Side-chain swaps in a nanobody designed against a Pseudomonas protein

The starting design was a 121-residue nanobody modelled against a reverse transcriptase domain-containing protein from Pseudomonas. All structures and binding outcomes described here were computed, not measured.

Target sequence: MTSFYLRGVQTIPCMSIFAEEFLPKISCFNSLTRDLRKASIEVKHLVFLDNKIFIDPSSVRQLQREFGQELRGIRYSTEGRVTRNTVTIREVDVVWLTQVKEQDQ

Starting binder sequence: QWQLVESGGGLVQAGGSLRLSCTASGFTFSDFVMGWYRQTAGNEREWVAWILTSGYAEYADSVKGRFTISRDNAKNTVYLQMNSLKPEDTAVYYCAALDFFSSSGIPYLYWGQGTPVTVSS

Co-folded model of the target and the binder:
């Protein structure tokens, strides 16, 4: 639907990725990228067409601290020696890759 | 060393309510995503609900509006309030803990022993 109240509060709400909402999706993606960087989160890759922002694993505690109230959809999968960890923030996937290691118990 | 102990299961009539509890020890409870799964005989465990470290809750579609997950970090306890129970909710309910935000590379999913819930017609 239209972004009827957004100009008084924020620019455009984050929405699911449909072709007819291309500009709002770019705005949400760029806004989140900026906010992540302002929070000192190390952004490694921006993949807009796949709706993903990759961050460095060292930033995960900071992500939880600064964005914990907005985190949704926690999920992970392991392929070989790499685990892909994903959360959703403002309809954008934030991803970090970790190596499977001989971590203790 | 670490332990998850469920309680609160039992027999209840359809339309009734039960409150499950799960008390944790041996790890820093407030750092874990807590949740509930359930299992009927001959089937895989089914996810029911998660509660994030922030207190944000997510639910399976089959229980939305009827079940409420909550946590009390001071008591190292997670709860599942089950209202408007149906015979289809009959299962063994398992507490689960997930170390998702650890500095290690692998999130671990830890399980309790299970508490049976039977909902009669």
């Amino acid at each position: 639907m239209t972004s009827f109240y957004l100009r008084g509060v924020q620019t455009i709400p984050c929405m699911s990725i449909f072709a007819e909402e291309f500009l709002p999706k770019i705005s949400c993606f760029n806004s989140l990228t900026r906010d992540l960087r302002k929070a000192s989160i190390e952004v490694k890759h921006l993949v807009f067409l796949d709706n993903k922002i990759f961050i460095d694993p060292s930033s995960v505690r900071q992500l939880q601290r600064e964005f914990g109230q907005e985190l949704r959809g926690i999920r992970y999968s392991t392929e070989g020696r790499v685990t892909r960890n994903t959360v959703t923030i403002r309809e954008v996937d934030v991803v970090w890759l970790t190596q499977v290691k001989e971590q203790d118990q | 060393q670490w332990q998850l102990v469920e309680s609160g299961g039992g027999l209840v009539q359809a339309g009734g309510s039960l409150r499950l509890s799960c008390t944790a020890s041996g790890f820093t409870f407030s750092d874990f995503v807590m949740g509930w799964y359930r299992q009927t005989a001959g089937n895989e465990r089914e996810w029911v609900a998660w509660i994030l470290t922030s207190g944000y809750a997510e639910y399976a579609d089959s229980v939305k509006g009827r079940f409420t997950i909550s946590r009390d970090n001071a008591k190292n306890t997670v709860y599942l309030q089950m209202n408007s129970l149906k015979p289809e909710d009959t299962a063994v309910y398992y507490c689960a803990a997930l170390d998702f935000f650890s500095s290690s590379g692998i999130p671990y999913l830890y399980w309790g022993q299970g508490t049976p819930v039977t909902v009669s017609s």

Numbering is sequential along each chain and follows no antibody scheme. The binder's CDR2 loop lay against the target between Q64 and I74. In CDR3, binder F100 rested on the target's strands and F101 between a helix and a strand, while G105 and I106 reached target T98 and V100. Each variant was made from the best design so far, called the reference.

1. Should Y56->K and S103->D be adopted, the model predicted, the target would be held far more weakly. Binder Y56 had packed against and hydrogen-bonded to target R72, while binder S103 only grazed target R61. The variant could not be placed reliably. Losing the ring beside the arginine may have mattered, but the swaps were not separated.

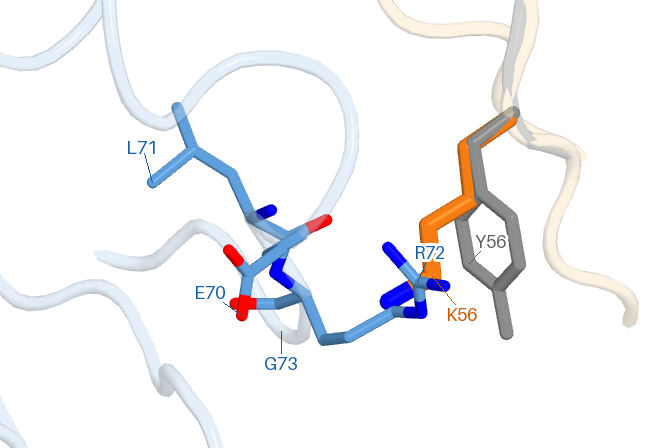
Y56->K is overlaid on the earlier pose near target L71, R72 and G73, with the old side chain gray, the new orange and the target's residues blue. Only one of the repeated predictions is pictured each time, with dashes for its possible hydrogen bonds; some don't hold up in repeat predictions, and the text doesn't count them.

2. Per the model, binding after G105->S and I106->W fell relative to the reference. Binder G105 had made a backbone hydrogen bond to target T98, and binder I106 had leaned on target V100. No dependable pose emerged. Both swaps added bulk, which this part of the loop may not have accommodated.

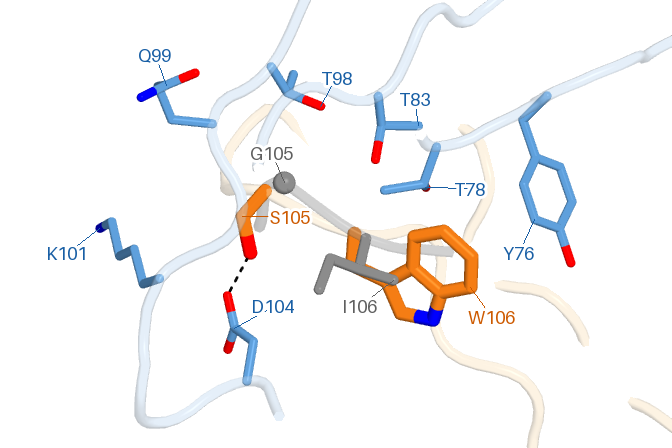
G105->S and I106->W are shown with target Y76, T83, T98 and Q99.

3. Of the reference and the F101->N variant, the better predicted binder was the reference, by far. Binder F101 had nestled among target V60, Q64, L71 and I74, and the variant found no convincing fit. This lone swap suggested that a small polar amide could not replace a phenyl ring in that largely hydrophobic pocket.

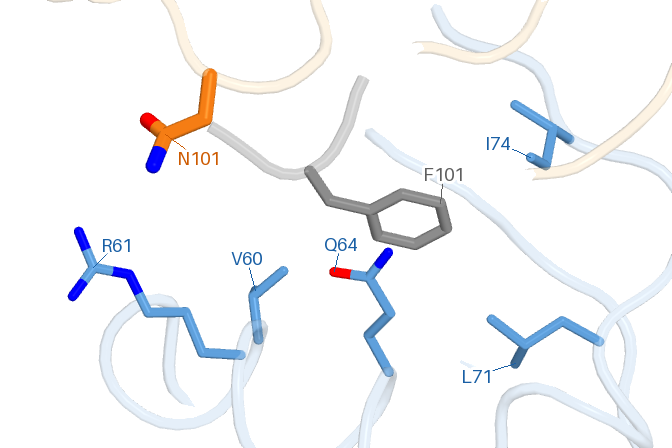
F101->N is overlaid on the earlier pose among target V60, Q64, L71 and I74.

4. Introduced together, L98->I and F100->K were a large setback for predicted binding. Binder L98 had touched target Y76, and binder F100 had covered target I74, Y76, N85, V87 and W96. The new pose was uncertain. Putting a charge against these mostly nonpolar and aromatic residues was a plausible cause.

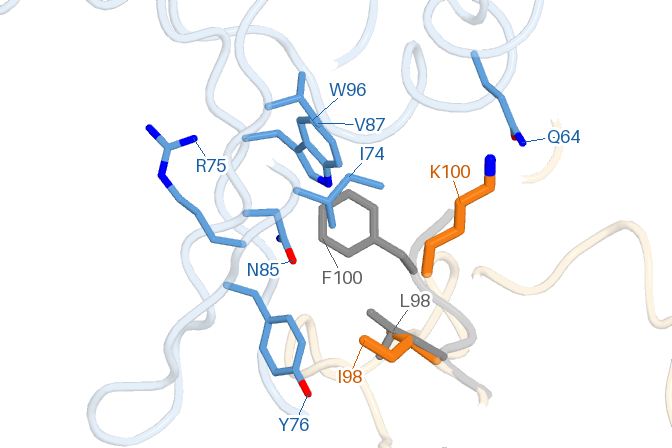
L98->I and F100->K are overlaid on the earlier pose beside target I74, Y76 and W96.

5. With Y56->Q and E58->L, the variant ranked below the reference in predicted binding. The swaps removed the binder's ring from target R72 and the carboxylate that hydrogen-bonded to the backbone of target G73. Without a trustworthy pose, the contacts could not settle the cause.

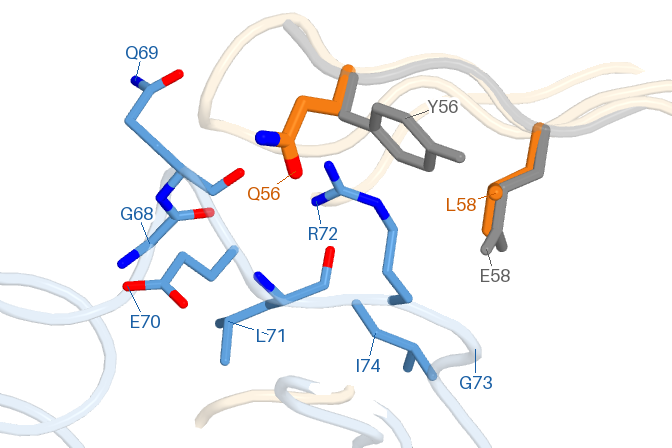
Y56->Q and E58->L are overlaid on the earlier pose near target R72 and G73.

6. Were F101->Y and G105->V adopted, the target was expected to be held far more weakly. The model gave no reliable placement. Tyrosine may have forced a hydroxyl into the pocket by target V60 and L71, or branched valine may have disturbed the binder's backbone near target T98.

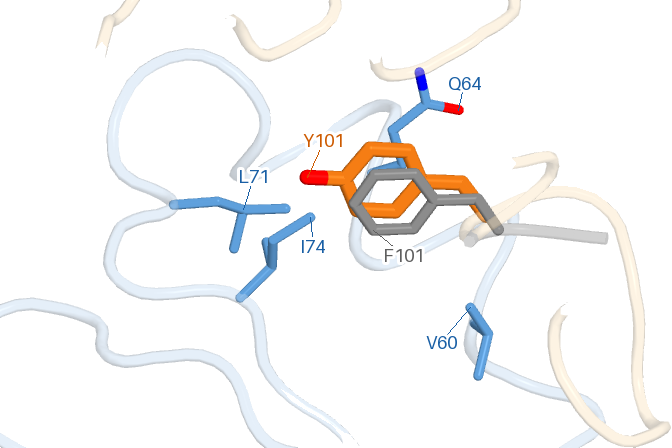
F101->Y is shown with target V60, Q64, L71 and I74.

7. Modelled binding after F100->S and P107->R moved sharply downward. Binder F100 and P107 had both rested against target Y76, and the variant's position was unresolved. Serine offers little of phenylalanine's surface, and arginine lacks proline's rigidity, so either swap could have been responsible.

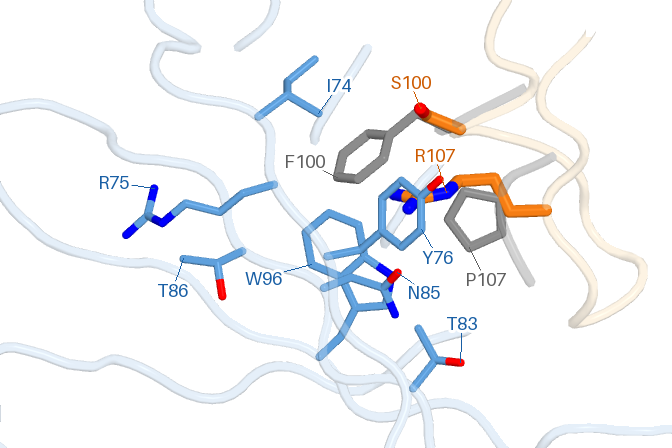
F100->S and P107->R are overlaid on the earlier pose near target Y76, N85 and W96.

8. Between the reference and the variant carrying S54->G and E58->D, the better predicted binder was the variant, which became the new reference. Binder S54 had packed against target Q69, whereas glycine only skimmed target G68 and Q69. The shorter binder D58 lost the bond to target G73. Elsewhere, the backbone of binder D31 replaced T53 in hydrogen-bonding to target Q64, and binder L52 and F101 gained packing against target R72 and W96, respectively. The benefit therefore seemed indirect.

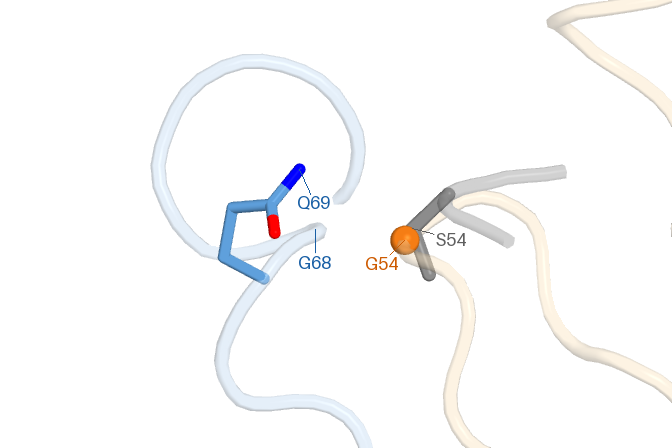
S54->G is shown beside target G68 and Q69.

9. In this binder, P107->Y and Y108->I were a severe setback for computed binding. Binder Y107 still met target Y76 and added a hydrogen bond to target N85, while binder I108 lost the faint contact with target Q103 and D104. The pose shifted, however, parting binder G105 from target T98 and binder I106 from target Y76 and V100. Those losses probably outweighed the new bond.

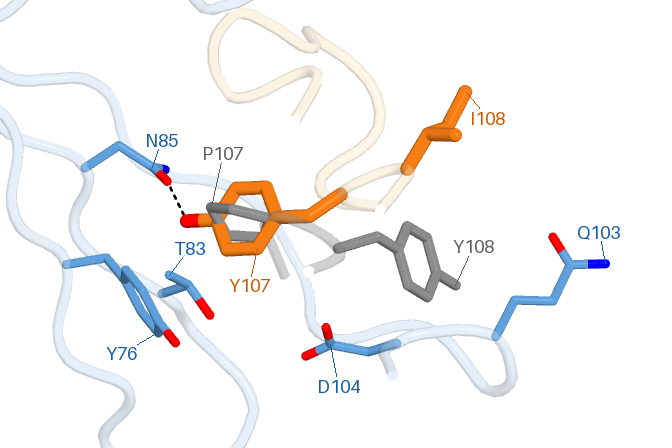
P107->Y and Y108->I are shown with target Y76, N85, Q103 and D104.

10. With G54->N and G105->Y, the variant was predicted to rank far below the reference. Binder G54 had scarcely met the target, but the backbone of binder G105 had hydrogen-bonded to target T98 and Q99. No credible pose remained, consistent with a need for glycine at 105, although this was not isolated.

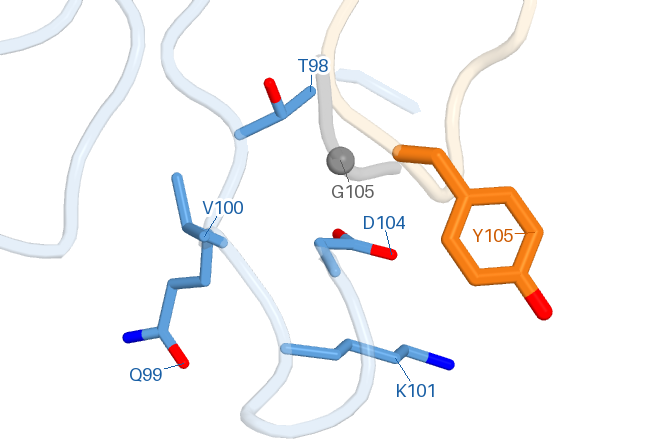
G105->Y is shown near target T98, Q99 and V100.

11. Should L98->I and S104->F be adopted, the model indicated, the target would be held about equally tightly, so the reference stayed. Binder I98 lost contact with target Y76, binder F104 merely brushed target T98 as serine had, and binder W50 gained packing against target I74. The leucine contact thus appeared dispensable or compensated, pointing to F100->K as the main liability in variant 4.

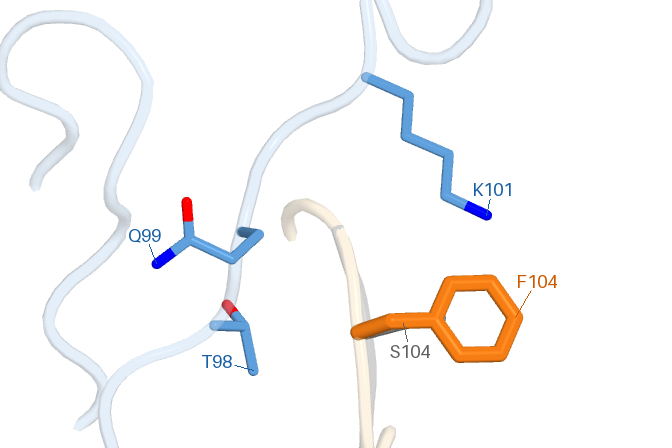
S104->F is shown with target T98, Q99 and K101.

12. Per the model, binding after D31->N and Y56->E dropped steeply. Binder D31 had bonded to target Q64 through its backbone, which asparagine could in principle also do, while binder Y56 had lain against target R72. The variant could not be positioned with confidence. An opposite charge was perhaps no substitute for a ring along that arginine.

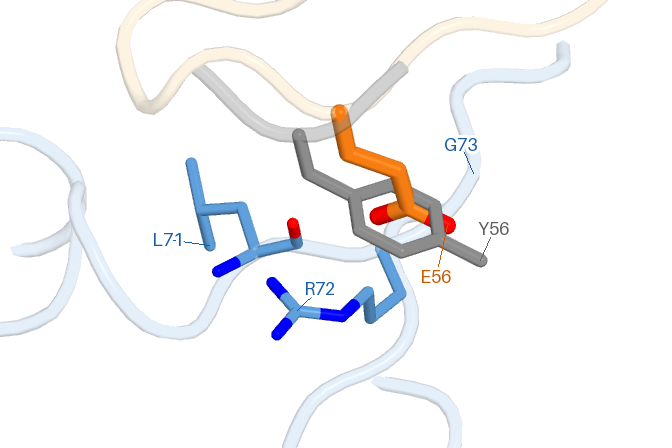
Y56->E is shown beside target L71, R72 and G73.

13. Of the reference and the T53->V variant, the better modelled binder was the variant, and the swap was carried forward. Binder T53 had only grazed target Q64 and L71, whereas valine packed against Q64. Binder I106 also gained a backbone hydrogen bond to target D104. Threonine had already lost its bond to target Q64, so exchanging its hydroxyl for a methyl probably improved packing at little cost.

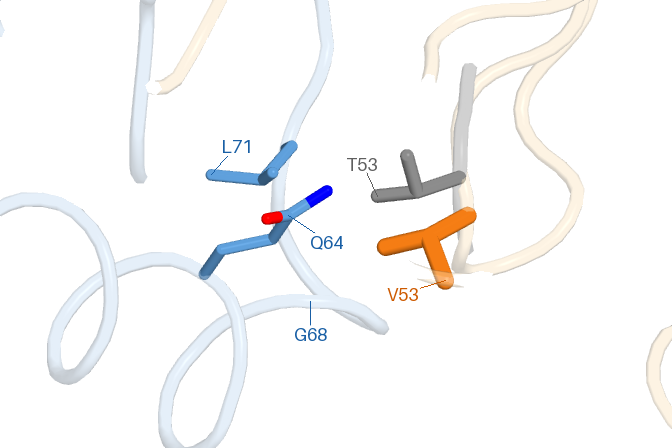
T53->V is shown with target Q64, G68 and L71.

14. Introduced into the reference, S102->W and P107->M were a large setback for predicted binding. Binder W102 lost serine's backbone hydrogen bond to target W96. Binder M107 kept target Y76, added packing against target N85 and V100, and formed backbone bonds with target Q99 and K101. The pose shifted: binder W2 reached the target's C-terminus, but binder F100 left target R75 and Y76, and binder D31 lost target Q64. The new contacts apparently did not repay these losses.

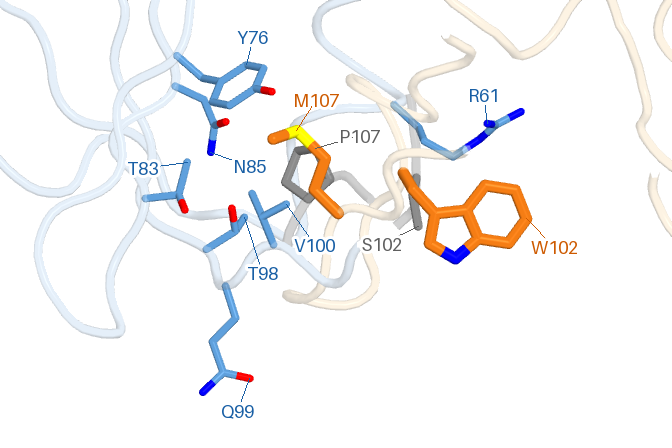
S102->W and P107->M are shown near target R61, Y76 and V100, with the old binder overlaid on the new pose.

15. With Y56->L and P107->L, the variant ranked below the reference in computed binding. Binder L56 only skimmed target R72, where tyrosine had packed. Binder L107 kept target Y76 and reached target Q99, V100 and K101, but the pose shifted, with the same losses at binder F100 and D31 as in variant 14. The recurrence suggested that proline helped keep CDR3 seated.

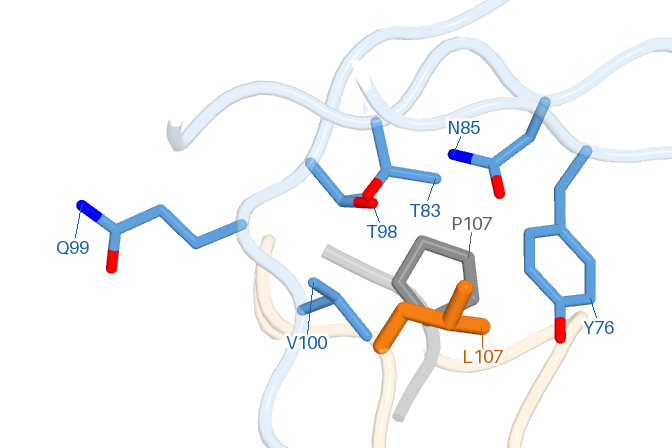
P107->L is shown near target Y76, Q99 and V100, with the old binder overlaid on the new pose.

16. Were S103->F and Y108->R adopted, the target was expected to be held more tightly, and both were kept. Binder F103 met target P57 as serine had, presumably with more nonpolar surface. Binder R108 lightly touched the oppositely charged target D104, where tyrosine had lacked steady contact. The backbones of binder S104 and G105 gained hydrogen bonds to target T98 and T83, respectively, while binder G105 lost target Q99 and binder I106 lost target Y76 and D104. Neither swap could be credited alone.

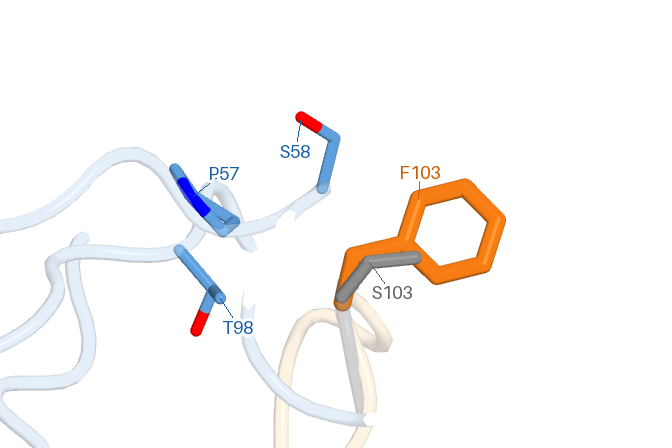
S103->F is shown with target P57, S58 and T98.

The best design overall combined T53->V, S54->G, E58->D, S103->F and Y108->R. It was predicted to bind far better than the starting design, with moderate confidence in its interface.

Final binder sequence: QWQLVESGGGLVQAGGSLRLSCTASGFTFSDFVMGWYRQTAGNEREWVAWILVGGYADYADSVKGRFTISRDNAKNTVYLQMNSLKPEDTAVYYCAALDFFSFSGIPRLYWGQGTPVTVSS

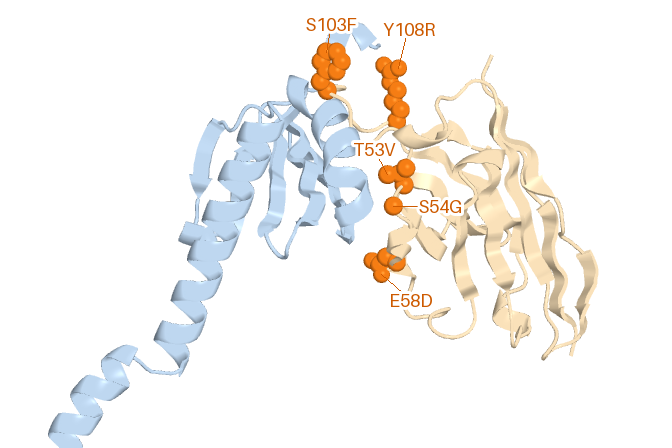
The final complex is shown with the target pale blue, the binder pale orange and side chains differing from the start as orange spheres.

The predictions favored an aromatic core, with binder F101 among target V60, Q64, L71, V87 and W96, and binder F100 across target I74, Y76 and N85. Around it they favored tyrosine at binder 56 against target R72, nonpolar valine at 53 beside the target's helix, glycine at 105 for backbone bonding to target T98, and proline at 107 against target Y76. In the final model, binder D31 and D99 also formed salt bridges with target R65 and R61. Smaller residues at binder 54 and 58 were favored as a pair, as were F103 and R108; only positions 53 and 101 were tested alone. The predictions argued against polar or charged replacements for the core phenylalanines, removing the ring at 56, adding a side chain at 105, and trading the proline at 107 for extra contacts that shift the pose.